Target, an HTH arsR-type domain-containing protein: MAARITTERITDHPDADAITLQGVLDALVDPVRRSIVRQLAKAPEDIACGTFDITVSRSTGTHHFKVLRQAGIIRQYYIGTSKMNTLRTDDLDQAFPGLLTAIVDAAARES

Starting antibody Fv (numbered sequentially along each chain; H: heavy, L: light, target residues unprefixed): VH: EVQLVQSGAEVKKPGASVKVSCKASGYFDPFDYFHWVRQAPGQGLEWIGYIDPENGKTTYRRKFQGRVTMTADTSTSTVYMELSSLRSEDTAVYYCARVKWILRRLIDQYWGQGTLVTVSS VL: DVQVTQSPSSLSASVGDRVTITCRSSQSVKYSNGRTYLSWYLHKPGKAPQLLIYEVSKRASGVPDRFSGSGSGTDFTLTISSLQPEDFATYYCQQSHGLRWTFGQGTKVEIK

A model of the two together, with the target as the first chain:
């Protein structure tokens, strides 16, 4: 079936097989980015960029999401004007079994 | 090992309120959600809502919006469900369920023993 | 919004019978992450509900392998391959969407 281009306006997500361990680890050295990942791991629904519990400027926040997106940790998409975020859990589990769960558990222990 | 202990049976009159407690063993896990479900005599299971005790956020079934309040006390590892403006059709066994949910996957689920609430005039 | 309907509402069966219960949703229950959060519960009077199957076909811990789940789209099935005396109970399908739960009406399995 041919894909229909809809409201997807973000095109720099790496393919699943392009996700690297180095890229994931580099993206997660920052404690704000680990907090974003932990919040996504807990949430029952995808989270809009403006609703994360993080204490950084909007421009700093935008940078953090871009780093996570380009590393293949999150996928972003729009609903209207809301930029939504979801973890690429299945892709990360396929590439690095157990890694995401271990990081989420460790991040919860950071207090 | 017992995971959740609920408060005892209650008898209430129409128009009153009831507050049922659900005490968890150990501390709340950051990934815990507590659901409340009831079953009236001769009826099926009916979901009421849930609370996230880490942040106090609640989600209620629309039918109960405005009559139900769920709260959590982290110091005693206890969640509460209060139902107000009681009617005879609120007579039911009320259950709490502790659900651990990480990365949108069920990890663990435990249920309380149930609390009978009887509403009669 | 999503309604889940079970069939039959009740059935009579003997020990050893194969039992099949169906659950139909009013619309597709596949979540945005590609997973389907459809569960089956067993409930006996005086006991808490017991989770049997989650995510369509995954057995919960301690659940015997005579219980199996299948389905896709809007149609789901719980099968008990050889009914045992302890299996006479009411069975519920349950859909989860963002941790919001919707139960079916239940299917009572009675001894013939």
């Amino acid at each position: 079936m041919a894909a229909r281009i809809t409201t997807e306006r973000i095109t720099d997500h790496p393919d699943a097989d392009a996700i690297t361990l180095q890229g994931v680890l580099d993206a997660l050295v920052d404690p704000v980015r680990r907090s974003i990942v932990r919040q996504l791991a807990k949430a029952p629904e995808d989270i809009a960029c403006g609703t994360f519990d993080i204490t950084v400027s909007r421009s700093t926040g935008t940078h953090h999401f871009k780093v996570l997106r380009q590393a293949g940790i999150i996928r972003q998409y729009y609903i209207g004007t809301s930029k939504m975020n979801t973890l690429r859990t299945d892709d990360l589990d396929q590439a690095f079994p157990g890694l995401l769960t271990a990081i989420v558990d460790a991040a919860a222990r950071e207090s | 090992e017992v995971q959740l202990v609920q408060s005892g049976a209650e008898v209430k009159k129409p128009g009153a309120s009831v507050k049922v407690s659900c005490k968890a063993s150990g501390y709340f896990d950051p990934f815990d959600y507590f659901h409340w479900v009831r079953q009236a005599p001769g009826q099926g299971l009916e979901w009421i809502g849930y609370i996230d005790p880490e942040n106090g956020k609640t989600t209620y079934r629309r039918k109960f919006q405005g009559r139900v309040t769920m709260t959590a006390d982290t110091s005693t590892s206890t969640v509460y469900m209060e139902l107000s403006s009681l009617r005879s059709e609120d007579t039911a066994v009320y259950y709490c369920a502790r659900v651990k949910w990480i990365l949108r996957r069920l990890i663990d689920q435990y249920w309380g023993q149930g609390t009978l609430v009887t509403v009669s005039s | 919004d999503v309604q889940v309907t079970q069939s039959p509402s009740s059935l009579s069966a003997s020990v050893g019978d194969r039992v099949t219960i169906t659950c139909r949703s009013s619309q597709s229950v596949k979540y945005s992450n590609g997973r389907t959060y459809l569960s089956w519960y067993l409930h006996k009077p005086g006991k808490a509900p017991q989770l049997l199957i989650y995510e369509v076909s995954k057995r919960a811990s301690g659940v015997p392998d005579r219980f199996s789940g299948s389905g896709s789209g809007t149609d789901f099935t719980l099968t008990i391959s050889s009914l045992q005396p302890e299996d006479f109970a009411t069975y519920y399908c349950q859909q989860s969407h963002g941790l919001r739960w919707t139960f079916g009406q239940g299917t009572k399995v009675e001894i013939k």

All structures and binding effects here were predicted, not measured.

## Variant 1

H:F31Y + H:D52R + H:R104K changed three contact residues. H:F31 had packed against K42, V104 and A108, while H:D52 and H:R104 had formed salt bridges with K42 and D46, respectively. Predicted binding showed a large loss relative to the starting design. No reliable pose emerged, though an arginine facing K42 may have been repelled.

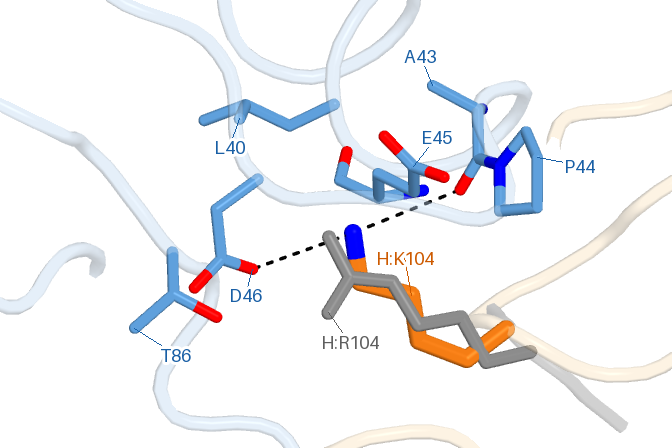
H:R104K near target A43, E45 and D46, with the old side chain gray, the new one orange and target residues blue. These views use one predicted model apiece and draw its polar contacts as dashes; a bond that most other predictions lack is treated as absent in the text.

## Variant 2

In H:Y50N + L:Y31I + L:S32T, the old L:Y31 had hydrogen-bonded to the P44 backbone, H:Y50 had grazed P44, and L:S32 had grazed D46. The computed affinity roughly equalled that of the start, which was kept. Neither tyrosine's replacement held a steady contact, and the salt bridge from L:R35 to D90 disappeared, suggesting that these interactions were dispensable.

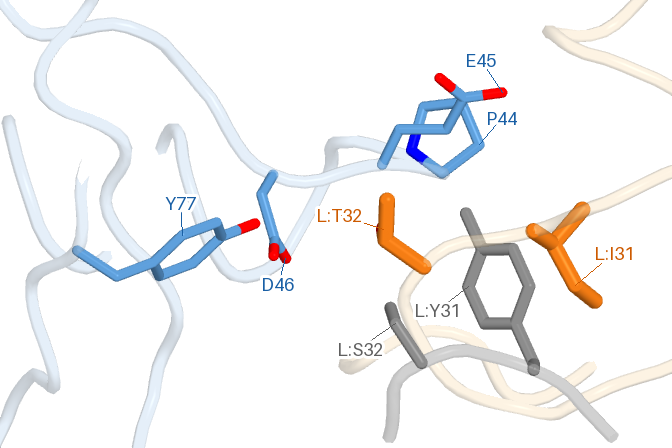
L:S32T and L:Y31I beside target P44, D46 and Y77.

## Variant 3

H:P30E + H:Y33F + L:G98Y replaced two heavy-chain residues hydrogen-bonded to K42 and a glycine skimming P44 and E45. The variant was expected to bind about as tightly as the start and was set aside. H:E30 kept the backbone bond and paired with R38 as H:E54 lost that pairing. H:F33 traded its hydrogen bond for packing, and L:Y98 lay against P44. The exchanges plausibly cancelled out.

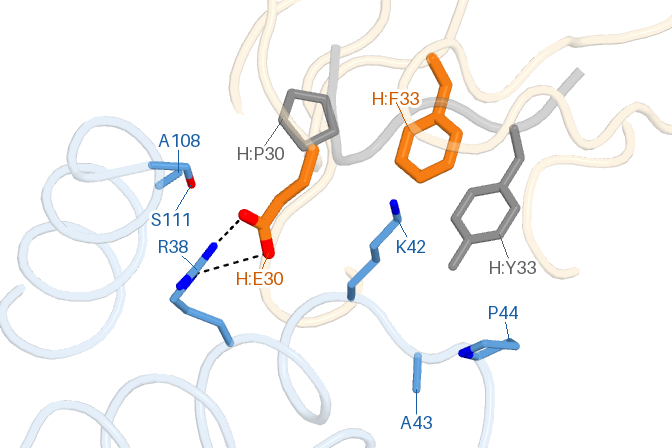
H:P30E and H:Y33F with target R38, K42 and A108.

## Variant 4

H:D52E + L:Y31Q + L:N33R altered a salt bridge to K42, a hydrogen bond to P44 and a faint contact with D90. Scored against the start, its modelled binding was judged far worse. Without a dependable pose, the cause remained unclear.

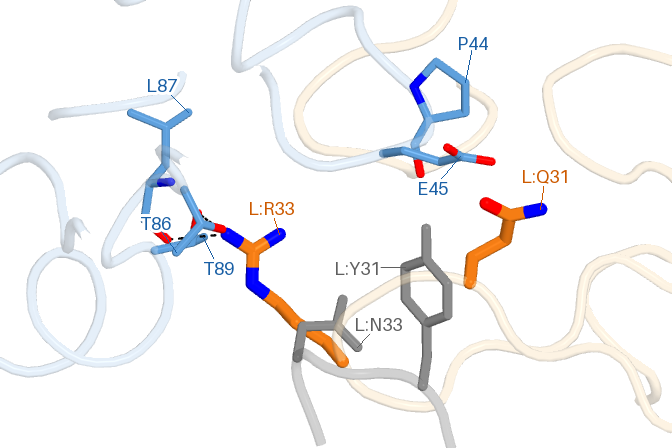
L:N33R and L:Y31Q near target P44, E45, T86 and L87.

## Variant 5

H:R104S + H:R105G + L:R35Y removed three arginines. H:R104 had held D46 and the backbone of A43 and E45, H:R105 had brushed D90 and D93, and L:R35 had paired with D90. The predicted result was a loss of binding relative to the start. No replacement made steady contact, and stripping positive charge from opposite these acidic residues was the likely cost.

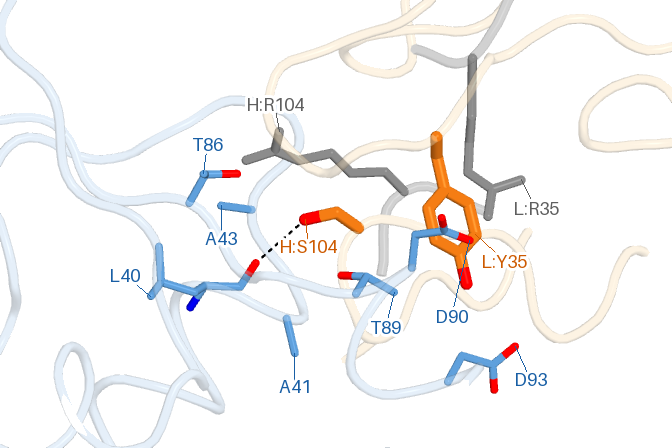
H:R104S and L:R35Y with target A43, D90 and D93.

## Variant 6

In H:Y33D + H:L103V + L:L99D, the original residues had respectively bonded to the K42 backbone, nestled among A41, L100 and T101, and rested on P44. The computed affinity trailed that of the start by a wide margin. The pose was uncertain, but placing carboxylates at formerly uncharged contacts may have been costly.

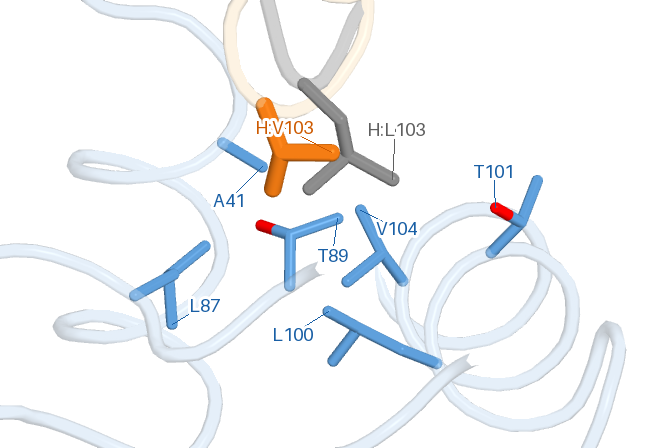
H:L103V among target A41, L100 and T101.

## Variant 7

H:Y33Q + L:S32I + L:L99F changed residues that had bonded to K42, grazed D46 and leaned on P44. Binding was expected to be about as tight as for the start, which stayed in place. H:Q33 lost steady contact and L:R35 released D90, but L:I32 met Y77, L:F99 covered A43 and P44, and L:H97 bonded to E45, perhaps compensating.

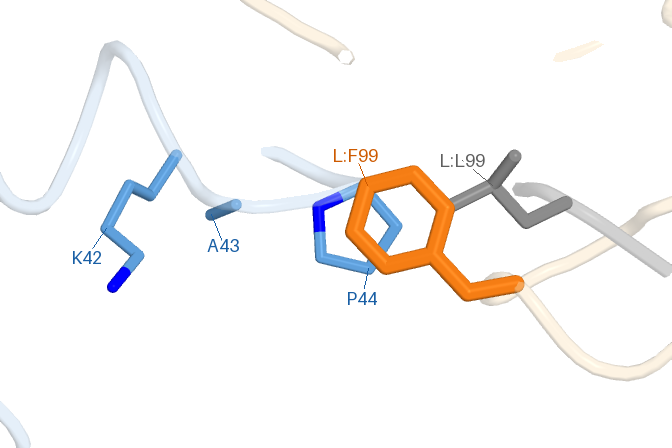
L:L99F beside target K42, A43 and P44.

## Variant 8

H:D52I + H:L103Y + L:L99I replaced an acidic partner of K42, the leucine against A41, L100 and T101, and the leucine on P44. Its predicted binding was judged far worse than that of the start. No trustworthy pose was found. Isoleucine could offer K42 no polar partner, and tyrosine may have crowded the site near L100.

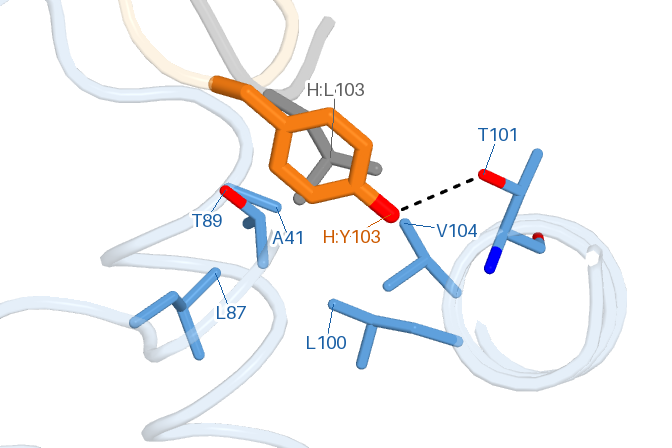
H:L103Y among target A41, T89, L100 and T101.

## Variant 9

H:Y50H + H:D52S + H:L103V altered a glancing contact with P44, a salt bridge to K42 and the packing around A41. Computed binding showed approximate parity with the start, still the best design so far. H:S52 hydrogen-bonded to K42, while H:V103 kept the backbone bond to A41 and packed against A41, T89 and L100. Valine thus seemed unlikely to explain variant 6 alone.

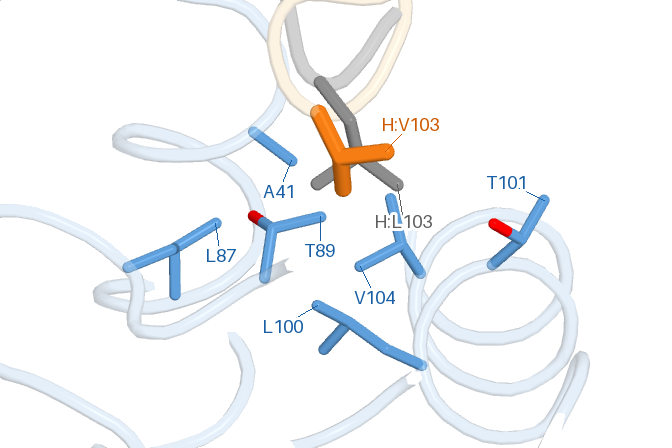
H:L103V with target A41, T89 and L100.

## Variant 10

In H:W101K + L:H97L + L:L99G, the tryptophan had lacked steady contact, the histidine had skimmed E45, and the leucine had packed against P44. The predicted affinity exceeded that of the start, making this the best design so far and the base for further mutations. H:K101 only grazed A41, L:G99 only grazed P44, and L:L97 held no steady contact. However, L:Y31 gained hydrogen bonds to D46 and H:Y33 settled against K42, so the benefit may have been indirect.

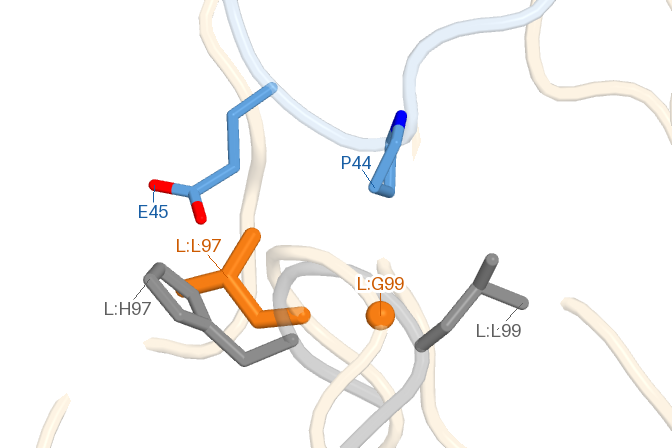
L:L99G and L:H97L beside target P44 and E45.

## Variant 11

H:D32Q + H:R104S + L:G99F changed the arginine gripping the A43–D46 loop and two residues lightly touching K42 and P44. The variant was expected to bind far more weakly than the best design so far. H:S104 merely brushed A41 and A43, H:Q32 had no steady contact, and L:F99 packed against P44. As in variant 5, serine probably lacked the reach and charge to hold the loop.

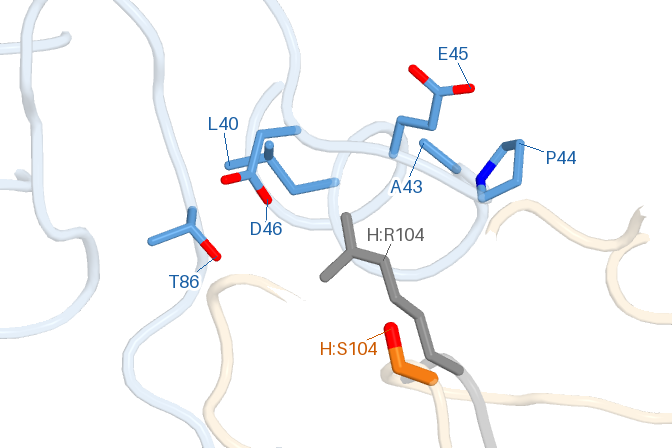
H:R104S near target A43, P44, E45 and D46.

## Variant 12

H:F31N + L:G98P + L:G99E replaced the ring lying against K42, V104 and A108, plus two glycines grazing P44. Against the best design so far, its computed binding was judged far worse. H:N31 bonded to D105 and L:P98 leaned on E45, but the aromatic packing vanished, as did the backbone bond from H:L103 to A41. Those losses likely outweighed the gains.

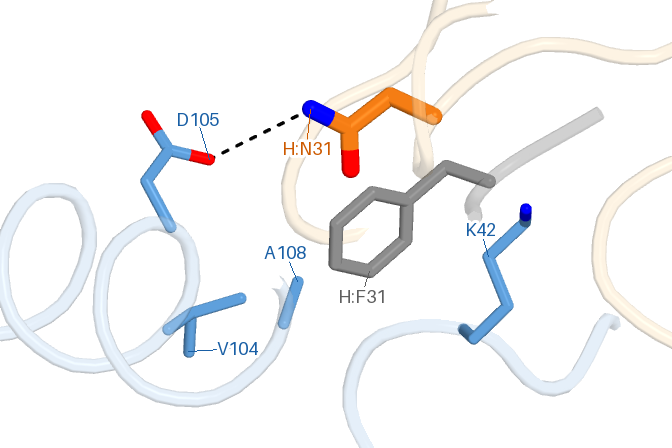
H:F31N with target K42, V104, D105 and A108.

## Variant 13

In H:F31Y + H:I102M + L:Y31D, the phenylalanine had contacted K42, V104 and A108, the isoleucine had skimmed A41, V104 and D105, and the tyrosine had engaged E45 and D46. Predicted binding showed a large gain over the best design so far, and all three mutations were carried forward.

H:Y31 packed against R38, A41, K42 and A108 and hydrogen-bonded to R38 and the V104 backbone. H:M102 rested on V104. L:D31 made no steady contact, but neighbouring L:S32 gained bonds to R75. Tyrosine plausibly helped by adding polar anchors to aromatic packing, which suggested that its companion mutations had caused the loss in variant 1.

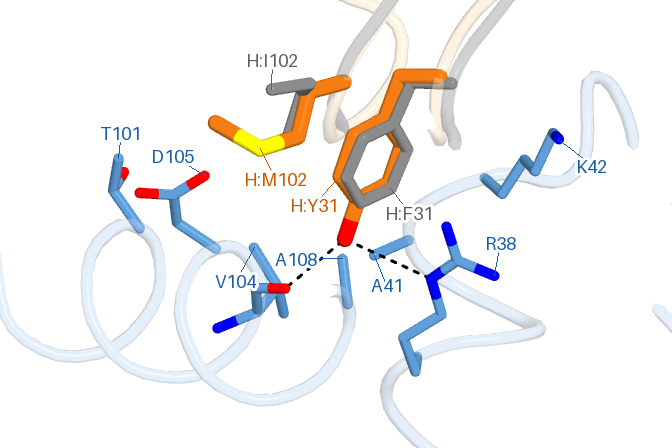
H:F31Y and H:I102M among target R38, K42, V104 and A108.

## Variant 14

H:E54L + H:R104L + L:G98R replaced the glutamate bridging R38 and K42, the arginine paired with D46, and a glycine grazing P44 and E45. The modelled affinity fell far behind that of the best design so far. Neither leucine held a steady contact, and H:P30 and H:Y31 let go of R38. A new salt bridge from L:R98 to E45 apparently could not offset these losses.

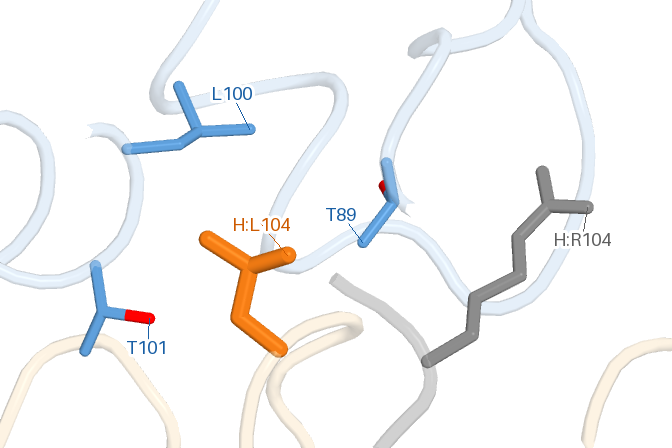
H:R104L, with the old binder laid onto the new pose, near target T89, L100 and T101.

## Variant 15

In H:M102I + L:N33S + L:G98K, the methionine had packed against V104, the asparagine had bonded to R75 and T86, and the glycine had skimmed P44 and E45. The variant was expected to bind about as tightly as the best design so far and was not adopted. H:I102 and L:S33 kept only faint contacts, while L:K98 lay against E45. Either that compensated or the lost contacts mattered little.

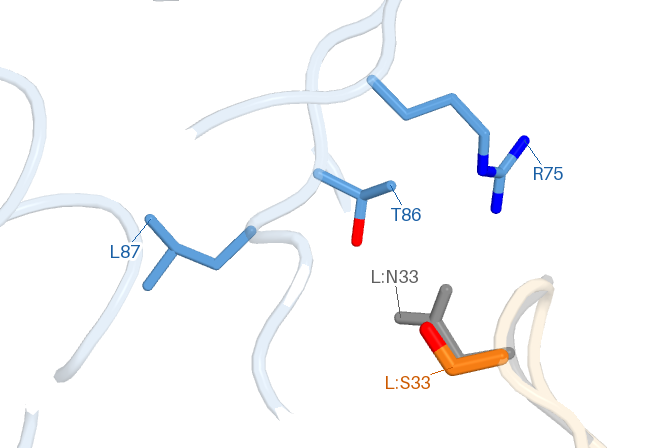
L:N33S beside target R75, T86 and L87.

## Final design

Variant 13 was the overall best, predicted to bind far better than the start. It carried H:F31Y + H:W101K + H:I102M + L:Y31D + L:H97L + L:L99G.

Final sequence: VH: EVQLVQSGAEVKKPGASVKVSCKASGYFDPYDYFHWVRQAPGQGLEWIGYIDPENGKTTYRRKFQGRVTMTADTSTSTVYMELSSLRSEDTAVYYCARVKKMLRRLIDQYWGQGTLVTVSS VL: DVQVTQSPSSLSASVGDRVTITCRSSQSVKDSNGRTYLSWYLHKPGKAPQLLIYEVSKRASGVPDRFSGSGSGTDFTLTISSLQPEDFATYYCQQSLGGRWTFGQGTKVEIK

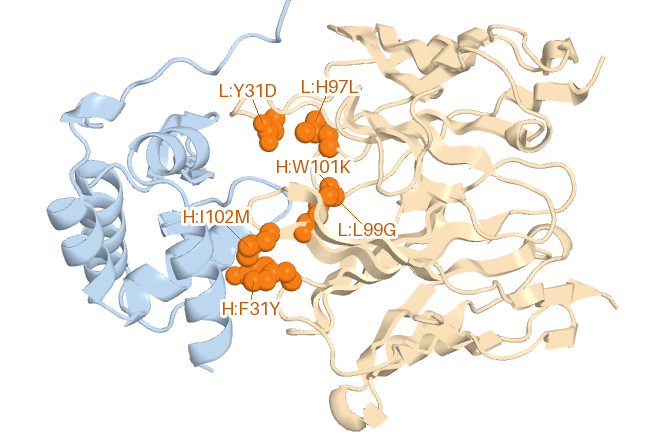
The final complex, with the target pale blue, the binder pale orange and side chains that differ from the start as orange spheres.

Because mutations came in groups, the preferences at single positions remained inferences. The predictions favored an interface carried by the heavy chain: an aromatic ring at H:31, preferably tyrosine, between R38, K42 and A108; aspartate at H:52 and glutamate at H:54 facing the basic R38/K42 patch; an aliphatic residue at H:103 against A41 and L100; and arginine at H:104 to hold D46 and the adjoining backbone. Serine at H:52 and valine at H:103 were tolerated together, as were many light-chain changes.

The predictions argued against replacing H:R104, since every variant that did so lost ground. Arginine, glutamate or isoleucine at H:52, asparagine at H:31, tyrosine at H:103 and acidic residues at L:99 appeared only in variants predicted to bind far more weakly.